Client: The target is a DUF3775 domain-containing protein.

Target sequence: MLEINSETVCRLIALAHEFHGQEAVVIPEVPDSPSGDWAVQMLADHTGDTTFQEFKSIIDDLDPDQQQQIVALLWLGRGDYSLEEWDDALQEAADAWNEATAEYLIAHPLLADFLDEGLHIHDLECD

Starting minibinder: MEYVEKWLEYLSRLSFKKTNEQIYYFLEYLGENYSKDEIVDIIKYLFEKYEEDRFQIILNMMLIELNETELKDNEKYKELGKKYGYL

Co-folded model of the target and the binder:
Amino acid sequence: MLEINSETVCRLIALAHEFHGQEAVVIPEVPDSPSGDWAVQMLADHTGDTTFQEFKSIIDDLDPDQQQQIVALLWLGRGDYSLEEWDDALQEAADAWNEATAEYLIAHPLLADFLDEGLHIHDLECD
Amino acid sequence: MEYVEKWLEYLSRLSFKKTNEQIYYFLEYLGENYSKDEIVDIIKYLFEKYEEDRFQIILNMMLIELNETELKDNEKYKELGKKYGYL
């Protein structure tokens, strides 16, 4: 049974969409010559930083067992575990828990989609 | 090593969407030039040197991708994943 407030998960989903949904104004060429100027597109680094800081603040304010609920939810939505294996996913998240939970979560480019799918598997939805 | 750090700094200047696309090229470069143990040592060094959030997120993206490779069974990689990456 999911033991974290689904509204909290939905807020994290919205932040993940915002973080990963940024688009480049200028797309640099892939480097293929050391003498070439590596043009770097300067996207809204400040926007990404602010969005991540809010995401991390939410995660860090949760107790470790609630952080583990979110990670297990990611694994469920990613397809690593079935709903019947929910307690197994929670146990693995507890065993693997560390203080870099926010960084681990956001490093998944499809985080929002996976969490949304995990909620649906628990018969929950945002909006 | 200097070229490796230039790769990481280059990735840090892209959007995260573009970073995800380019990480495979960086990992391919590492696989062509370094042994499995050396790759893990390099990533550990980068985690320790580049403490800002943007770098830590990119390095986590790299750990996640490496878990889909034969490196997942490497003992140094497993130790690194326990510290940084839910592995």
């Amino acid at each position: 049974m999911l033991e974290i407030n689904s509204e909290t998960v939905c807020r994290l989903i919205a932040l993940a969409h915002e973080f990963h949904g940024q688009e480049a104004v200028v797309i640099p060429e892939v480097p293929d010559s050391p003498s070439g100027d590596w043009a770097v597109q300067m996207l809204a680094d400040h926007t990404g930083d602010t969005t991540f800081q809010e995401f991390k603040s939410i995660i860090d304010d949760l107790d470790p067992d609630q952080q583990q609920q979110i990670v297990a939810l990611l694994w469920l939505g990613r397809g690593d575990y079935s709903l019947e294996e929910w307690d197994d996913a929670l146990q693995e998240a507890a065993d693997a828990w560390n203080e870099a939970t926010a960084e681990y979560l956001i490093a998944h480019p499809l985080l929002a989609d996976f969490l949304d799918e995990g909620l649906h598997i628990h018969d929950l939805e945002c909006d | 090593m200097e070229y490796v750090e230039k790769w990481l700094e280059y990735l840090s200047r892209l959007s995260f969407k573009k970073t995800n696309e380019q990480i495979y090229y960086f990992l391919e470069y590492l696989g062509e030039n370094y042994s499995k143990d050396e790759i893990v040592d390099i990533i550990k060094y980068l985690f320790e040197k580049y403490e800002e959030d943007r770098f830590q997120i990119i390095l986590n993206m790299m750990l996640i991708e490496l878990n889909e490779t034969e490196l997942k069974d490497n003992e140094k990689y497993k130790e690194l994943g326990k510290k940084y990456g839910y592995l």

Consultant: All structures and binding effects here are computed predictions, not laboratory measurements.

Client: The first design swaps binder isoleucine 64 to tyrosine and lysine 83 to arginine. Ile64, on helix 4, rests against target Tyr104, Ala107 and His108, while Lys83 grazes target Asn98. Briefly, what is the expected effect?

Consultant: It is expected to diminish binding greatly, with no reliable placement on the target. Tyrosine may be too bulky there, but the swaps cannot be separated.

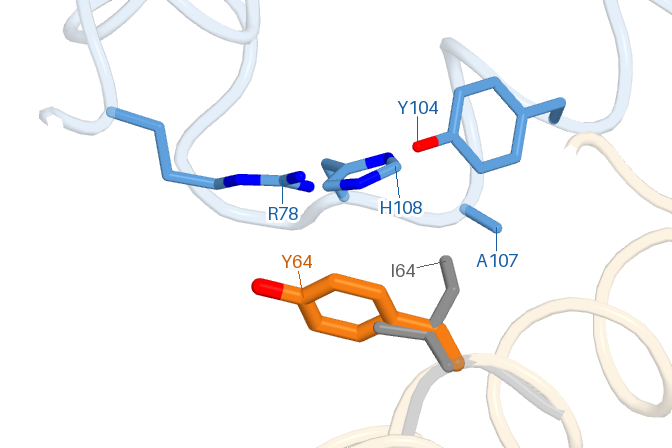
Isoleucine 64 to tyrosine, with the old side chain gray, the new one orange, and target Arg78, Tyr104, Ala107 and His108 blue. In every panel, a dashed line is a polar contact in that particular model; some don't hold up in repeat predictions, and the text doesn't count them.

Client: Binder Ile57, also on helix 4, lies against target Phe52, Ile106 and Ala107. Does swapping isoleucine 57 to phenylalanine lose affinity?

Consultant: Yes, much predicted affinity is lost, and the binding position becomes uncertain. Both residues are hydrophobic, so the ring's size or shape is the likely problem.

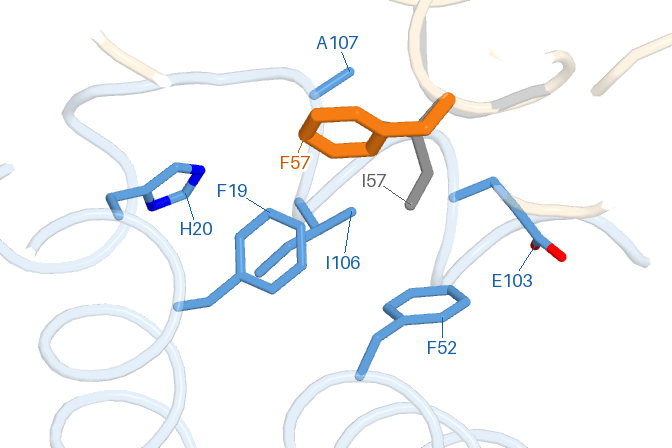
Isoleucine 57 to phenylalanine, overlaid on the parent's pose near target Phe52, Ile106 and Ala107.

Client: Binder Tyr86, in the terminal loop, contacts target Val71, Trp75, Ala96, Trp97, Asn98 and Tyr104, and hydrogen-bonds to Thr101. In which direction does tyrosine 86 to phenylalanine push binding?

Consultant: Nowhere; predicted binding stays about level, so the parent stays. The ring keeps most neighbors but loses Asn98 and the hydrogen bond, while binder Asn60 settles against target Glu103. The ring probably matters more than the hydroxyl.

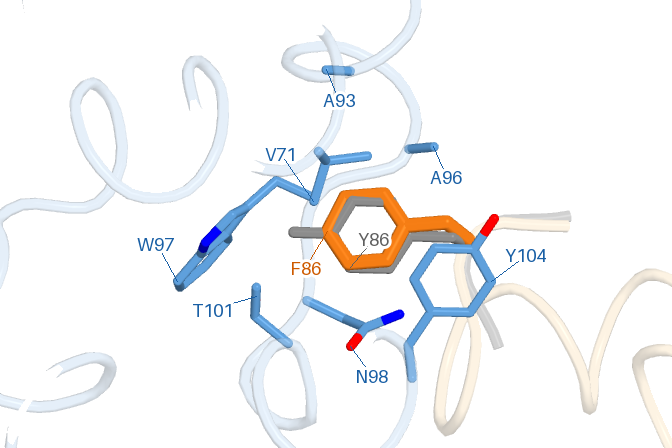
Tyrosine 86 to phenylalanine, among target Val71, Trp97, Thr101 and Tyr104.

Client: Binder Asn60, on helix 4, only brushes target Glu103, Tyr104 and Ala107. Would swapping asparagine 60 to leucine cost the design its grip?

Consultant: Yes, its modelled grip would loosen sharply. No dependable complex emerges, perhaps because this spot prefers a small polar side chain.

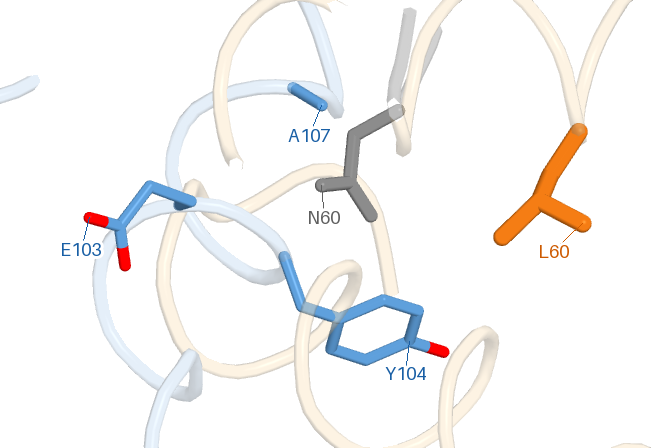
Asparagine 60 to leucine, overlaid on the parent's pose beside target Glu103, Tyr104 and Ala107.

Client: Back to binder Ile64, against target Tyr104, Ala107 and His108. Gain, loss or no change from isoleucine 64 to arginine?

Consultant: A predicted loss, with the binder's placement in doubt. A long, charged side chain probably replaces isoleucine's compact packing poorly.

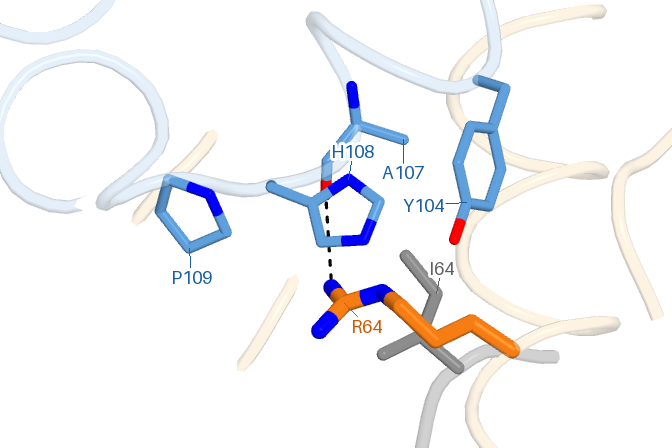
Isoleucine 64 to arginine, near target Tyr104, Ala107 and His108.

Client: Binder Arg13, on helix 1, skims target Val40 and Met42, and binder Tyr84, on helix 5, skims Asn98 and Ala100. What should I expect from arginine 13 to methionine with tyrosine 84 to glutamine?

Consultant: The pair is expected to diminish binding. The complex is too uncertain for contacts to explain why, and either swap could be responsible.

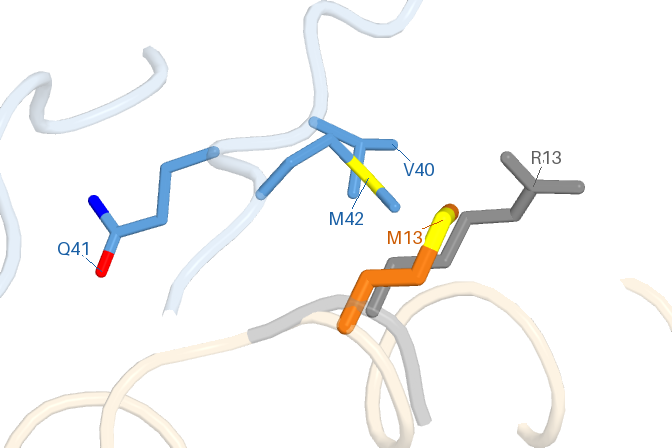
Arginine 13 to methionine, overlaid on the parent's pose by target Val40, Gln41 and Met42.

Client: Binder Ile57 and Ile64 both touch target Ala107, among other neighbors. Does isoleucine 57 to glutamate with isoleucine 64 to valine lose affinity?

Consultant: Yes, predicted affinity falls steeply, leaving no convincing fit. Glutamate would put a charge against hydrophobic target Phe52 and Ile106, and valine offers less packing surface; either may hurt.

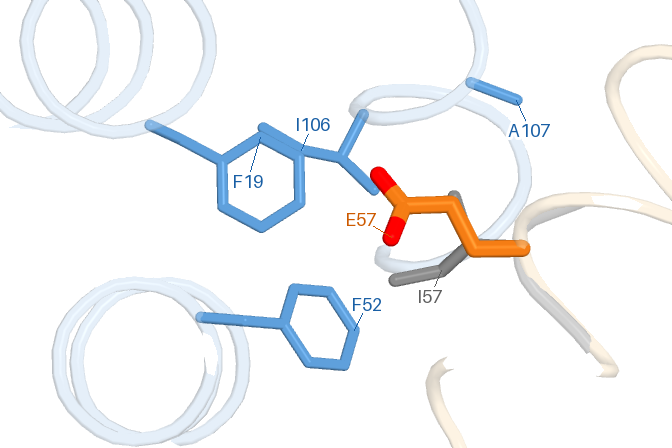
Isoleucine 57 to glutamate, overlaid on the parent's pose near target Phe19, Phe52, Ile106 and Ala107.

Client: Binder Asn60 lightly touches target Glu103, Tyr104 and Ala107, as Lys83 does target Asn98. Which way does asparagine 60 to phenylalanine with lysine 83 to asparagine push binding?

Consultant: Far downward in the prediction, with no settled binding position. As with leucine, a larger hydrophobic residue may not suit position 60, though the other swap could contribute.

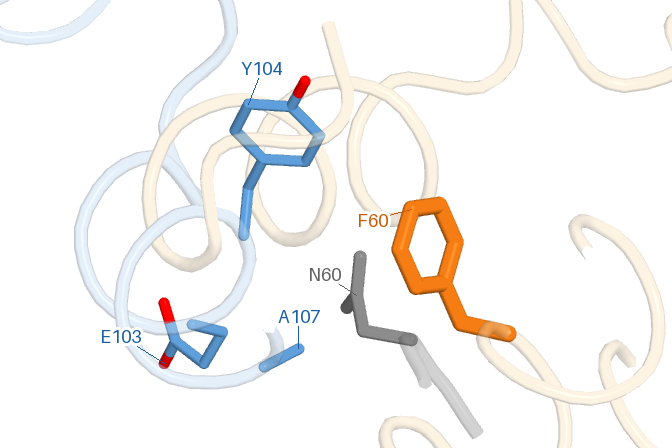
Asparagine 60 to phenylalanine, overlaid on the parent's pose beside target Glu103, Tyr104 and Ala107.

Client: Binder Tyr10, on helix 1, leans on target Pro31 and Trp38, and Lys83 still grazes target Asn98. Would tyrosine 10 to histidine with lysine 83 to methionine loosen the grip?

Consultant: No, the predicted grip stays about the same, and neither swap is kept. His10 retains Trp38 but loses Pro31, and Met83 still grazes Asn98. Binder Asn60 gains target Glu103, while Ile57 loses target Ala107. These small changes may offset each other.

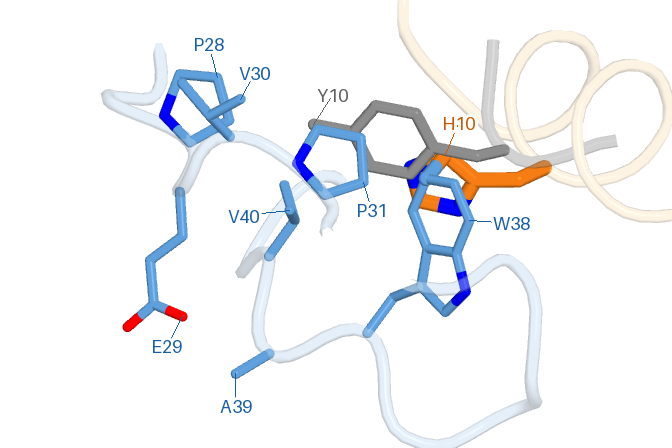
Tyrosine 10 to histidine, near target Val30, Pro31 and Trp38.

Client: Binder Arg13 hardly reaches target Val40 and Met42, while Asn20, on helix 2, sits against target Pro109. Gain, loss or no change from arginine 13 to phenylalanine with asparagine 20 to leucine?

Consultant: A predicted gain, and this becomes the parent. Phe13 nestles against target Val40, Met42 and Leu43, and Leu20 keeps Pro109. Helix 1 adds contacts with target Val30 and Ser33, although binder Ile57 and Ile64 lose Ala107 and Tyr104, respectively. The ring plausibly suits its hydrophobic patch, but neither swap is isolated.

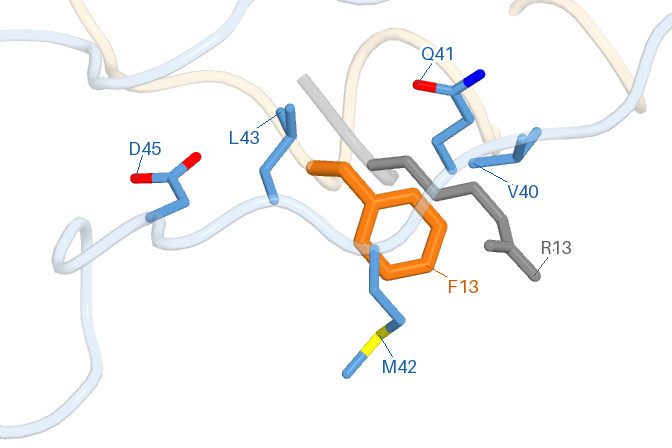
Arginine 13 to phenylalanine, beside target Val40, Met42 and Leu43.

Client: Binder Leu20 touches target Pro109, while Asn67, on helix 4, has no lasting contact. In short, what is the expected effect of leucine 20 to glutamine with asparagine 67 to arginine?

Consultant: They are expected to enhance binding, and both carry forward. Gln20 keeps Pro109, and Arg67 forms a salt bridge with target Asp80, despite the like charge of target Arg78 nearby. Binder Leu87 gains a backbone hydrogen bond with Arg78, and Ile64 regains target Tyr104. The salt bridge may help, but so may glutamine.

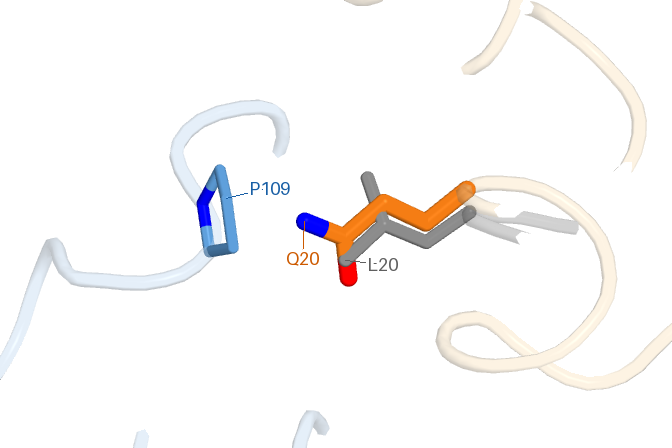
Leucine 20 to glutamine, next to target Pro109.

Client: On binder helix 4, Gln56 meets target Glu103 and Met61 meets target Ala107. Does glutamine 56 to histidine with methionine 61 to threonine lose affinity?

Consultant: Yes, the computed loss is large. Thr61 hydrogen-bonds to Ala107's backbone, and binder Lys82 gains a backbone hydrogen bond with target Asn98. However, His56 loses steady contact, and helix 4 gives up packing against target Lys56, Glu103 and Tyr104. The new bonds apparently cannot compensate.

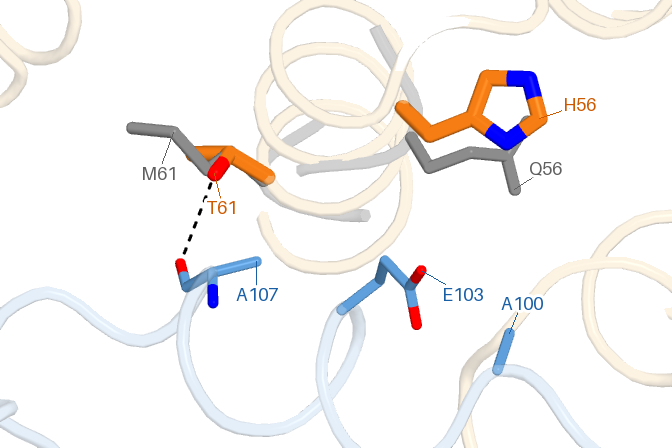
Methionine 61 to threonine and glutamine 56 to histidine, near target Ala100, Glu103 and Ala107.

Client: Binder Leu14, in the loop after helix 1, has no stable partner on the target. In which direction does leucine 14 to tyrosine push binding?

Consultant: Downward, as modelled. Tyr14 touches target Pro28 and hydrogen-bonds to its backbone, but binder Lys6 loses target Trp38. The new contact may disturb how helix 1 sits.

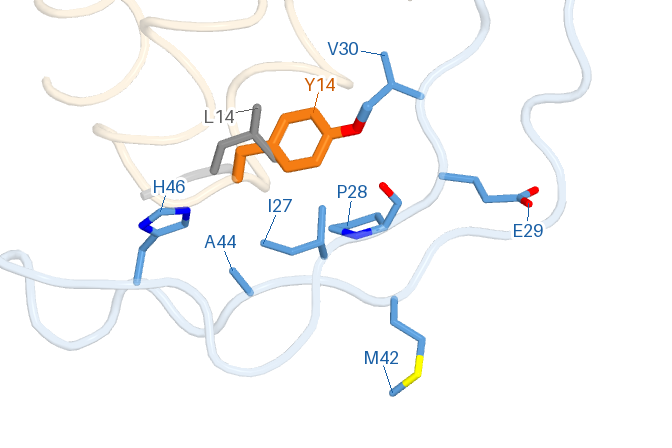
Leucine 14 to tyrosine, near target Ile27, Pro28 and Glu29.

Client: Binder Lys18, on helix 2, just brushes target Ala24. Would lysine 18 to glutamate loosen the grip?

Consultant: No, its predicted grip would tighten, making this the parent. Glu18 sits more closely against Ala24, and binder Tyr84 gains a backbone hydrogen bond with target Asn98. The shorter side chain may fit better; no salt bridge appears to explain the gain.

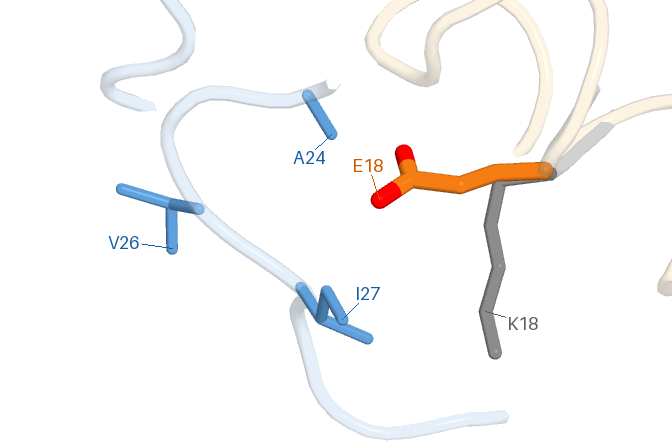
Lysine 18 to glutamate, beside target Ala24, Val26 and Ile27.

Client: Binder Phe13 covers target Val40 and Met42, and Arg67 pairs with target Asp80. Gain, loss or no change from phenylalanine 13 to arginine with arginine 67 to asparagine?

Consultant: A computed loss. Arg13 keeps only Met42, and the salt bridge disappears, as do binder Leu87's bond to target Arg78 and Ile57's contact with target Ala107. This suggests that Phe13, Arg67 or both are useful.

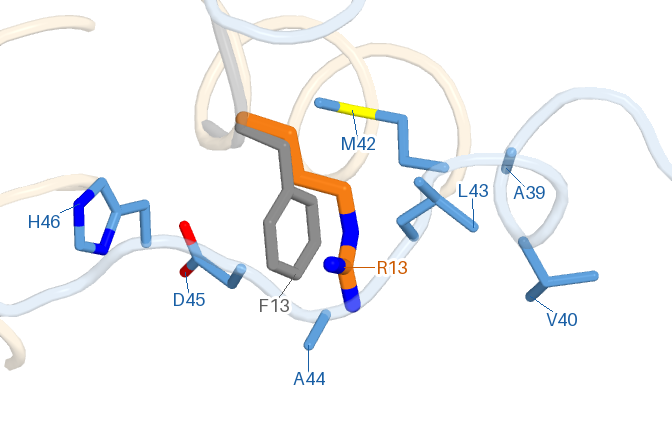
Phenylalanine 13 to arginine, near target Val40, Met42 and Leu43.

Client: Binder Tyr77, on helix 5, makes no persistent target contact. For my report, what is the expected effect of tyrosine 77 to phenylalanine?

Consultant: It is expected to diminish binding. Phe77 also lacks contact. Binder Tyr86 picks up target Asn98, but the backbone hydrogen bonds of binder Tyr84 and Leu87 vanish. The hydroxyl may help position the binder's tail.

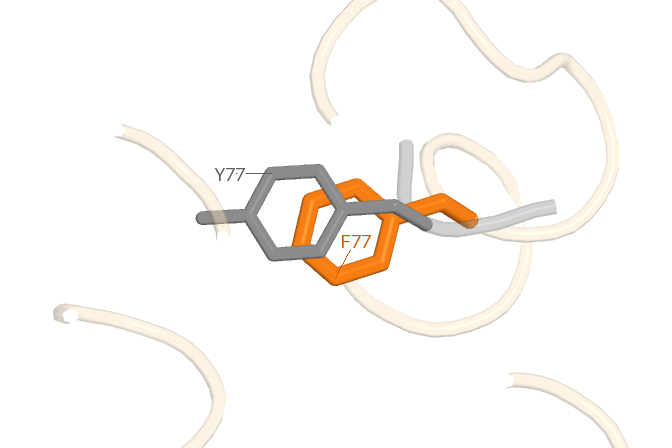
Tyrosine 77 to phenylalanine, with no target residue close enough to draw.

Client: Binder Lys72 sits in a loop without steady target contact. Does lysine 72 to arginine lose affinity?

Consultant: No, predicted affinity is roughly preserved, and the parent stays. Arg72 keeps the charge and likewise stays off the target, which probably explains it.

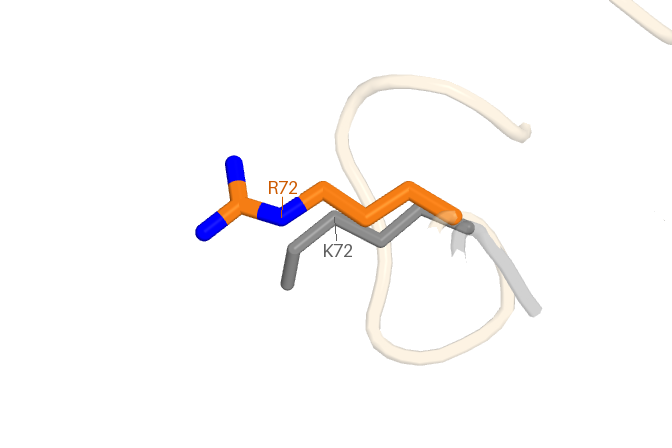
Lysine 72 to arginine, with no target residue near enough to show.

Client: Which design is best overall?

Consultant: The one combining arginine 13 to phenylalanine, lysine 18 to glutamate, asparagine 20 to glutamine and asparagine 67 to arginine. It is predicted to bind far better than the start, with a confidently modelled interface.

Its sequence: MEYVEKWLEYLSFLSFKETQEQIYYFLEYLGENYSKDEIVDIIKYLFEKYEEDRFQIILNMMLIELRETELKDNEKYKELGKKYGYL

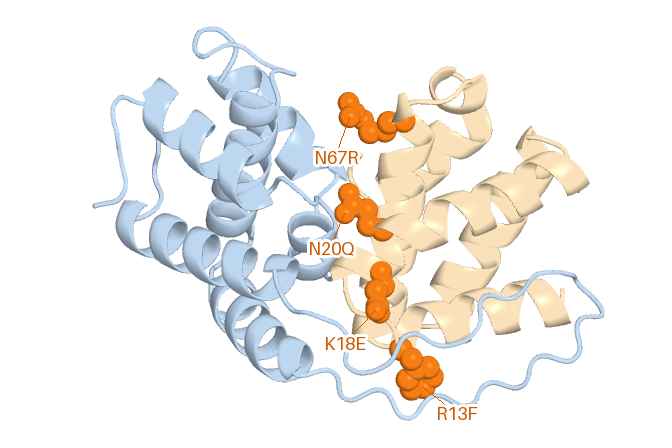
The whole final complex, with the target pale blue, the binder pale orange and side chains that differ from the start as orange spheres.

Client: What does this target want from a binder?

Consultant: The predictions favor a hydrophobic face on binder helix 4, with Ile57, Met61 and Ile64 surrounding target Ala107 and polar Gln56 and Asn60 alongside. They favor aromatics on helix 1: Tyr3, Trp7 and Tyr10 along the target loop from Glu29 to Trp38, and Phe13 on target Val40 and Met42. Binder position 86 takes tyrosine or phenylalanine against target Trp75, Trp97 and Tyr104.

Around these, they favor binder Glu18 by target Ala24, Gln20 by target Pro109 and Arg67 opposite target Asp80, though the swaps at 13, 20 and 67 are never isolated.

They disfavor bulkier or charged replacements at 57 and 64, larger hydrophobic residues at 60, removing Tyr77's hydroxyl, and new hydrogen bonds that come at the cost of existing packing.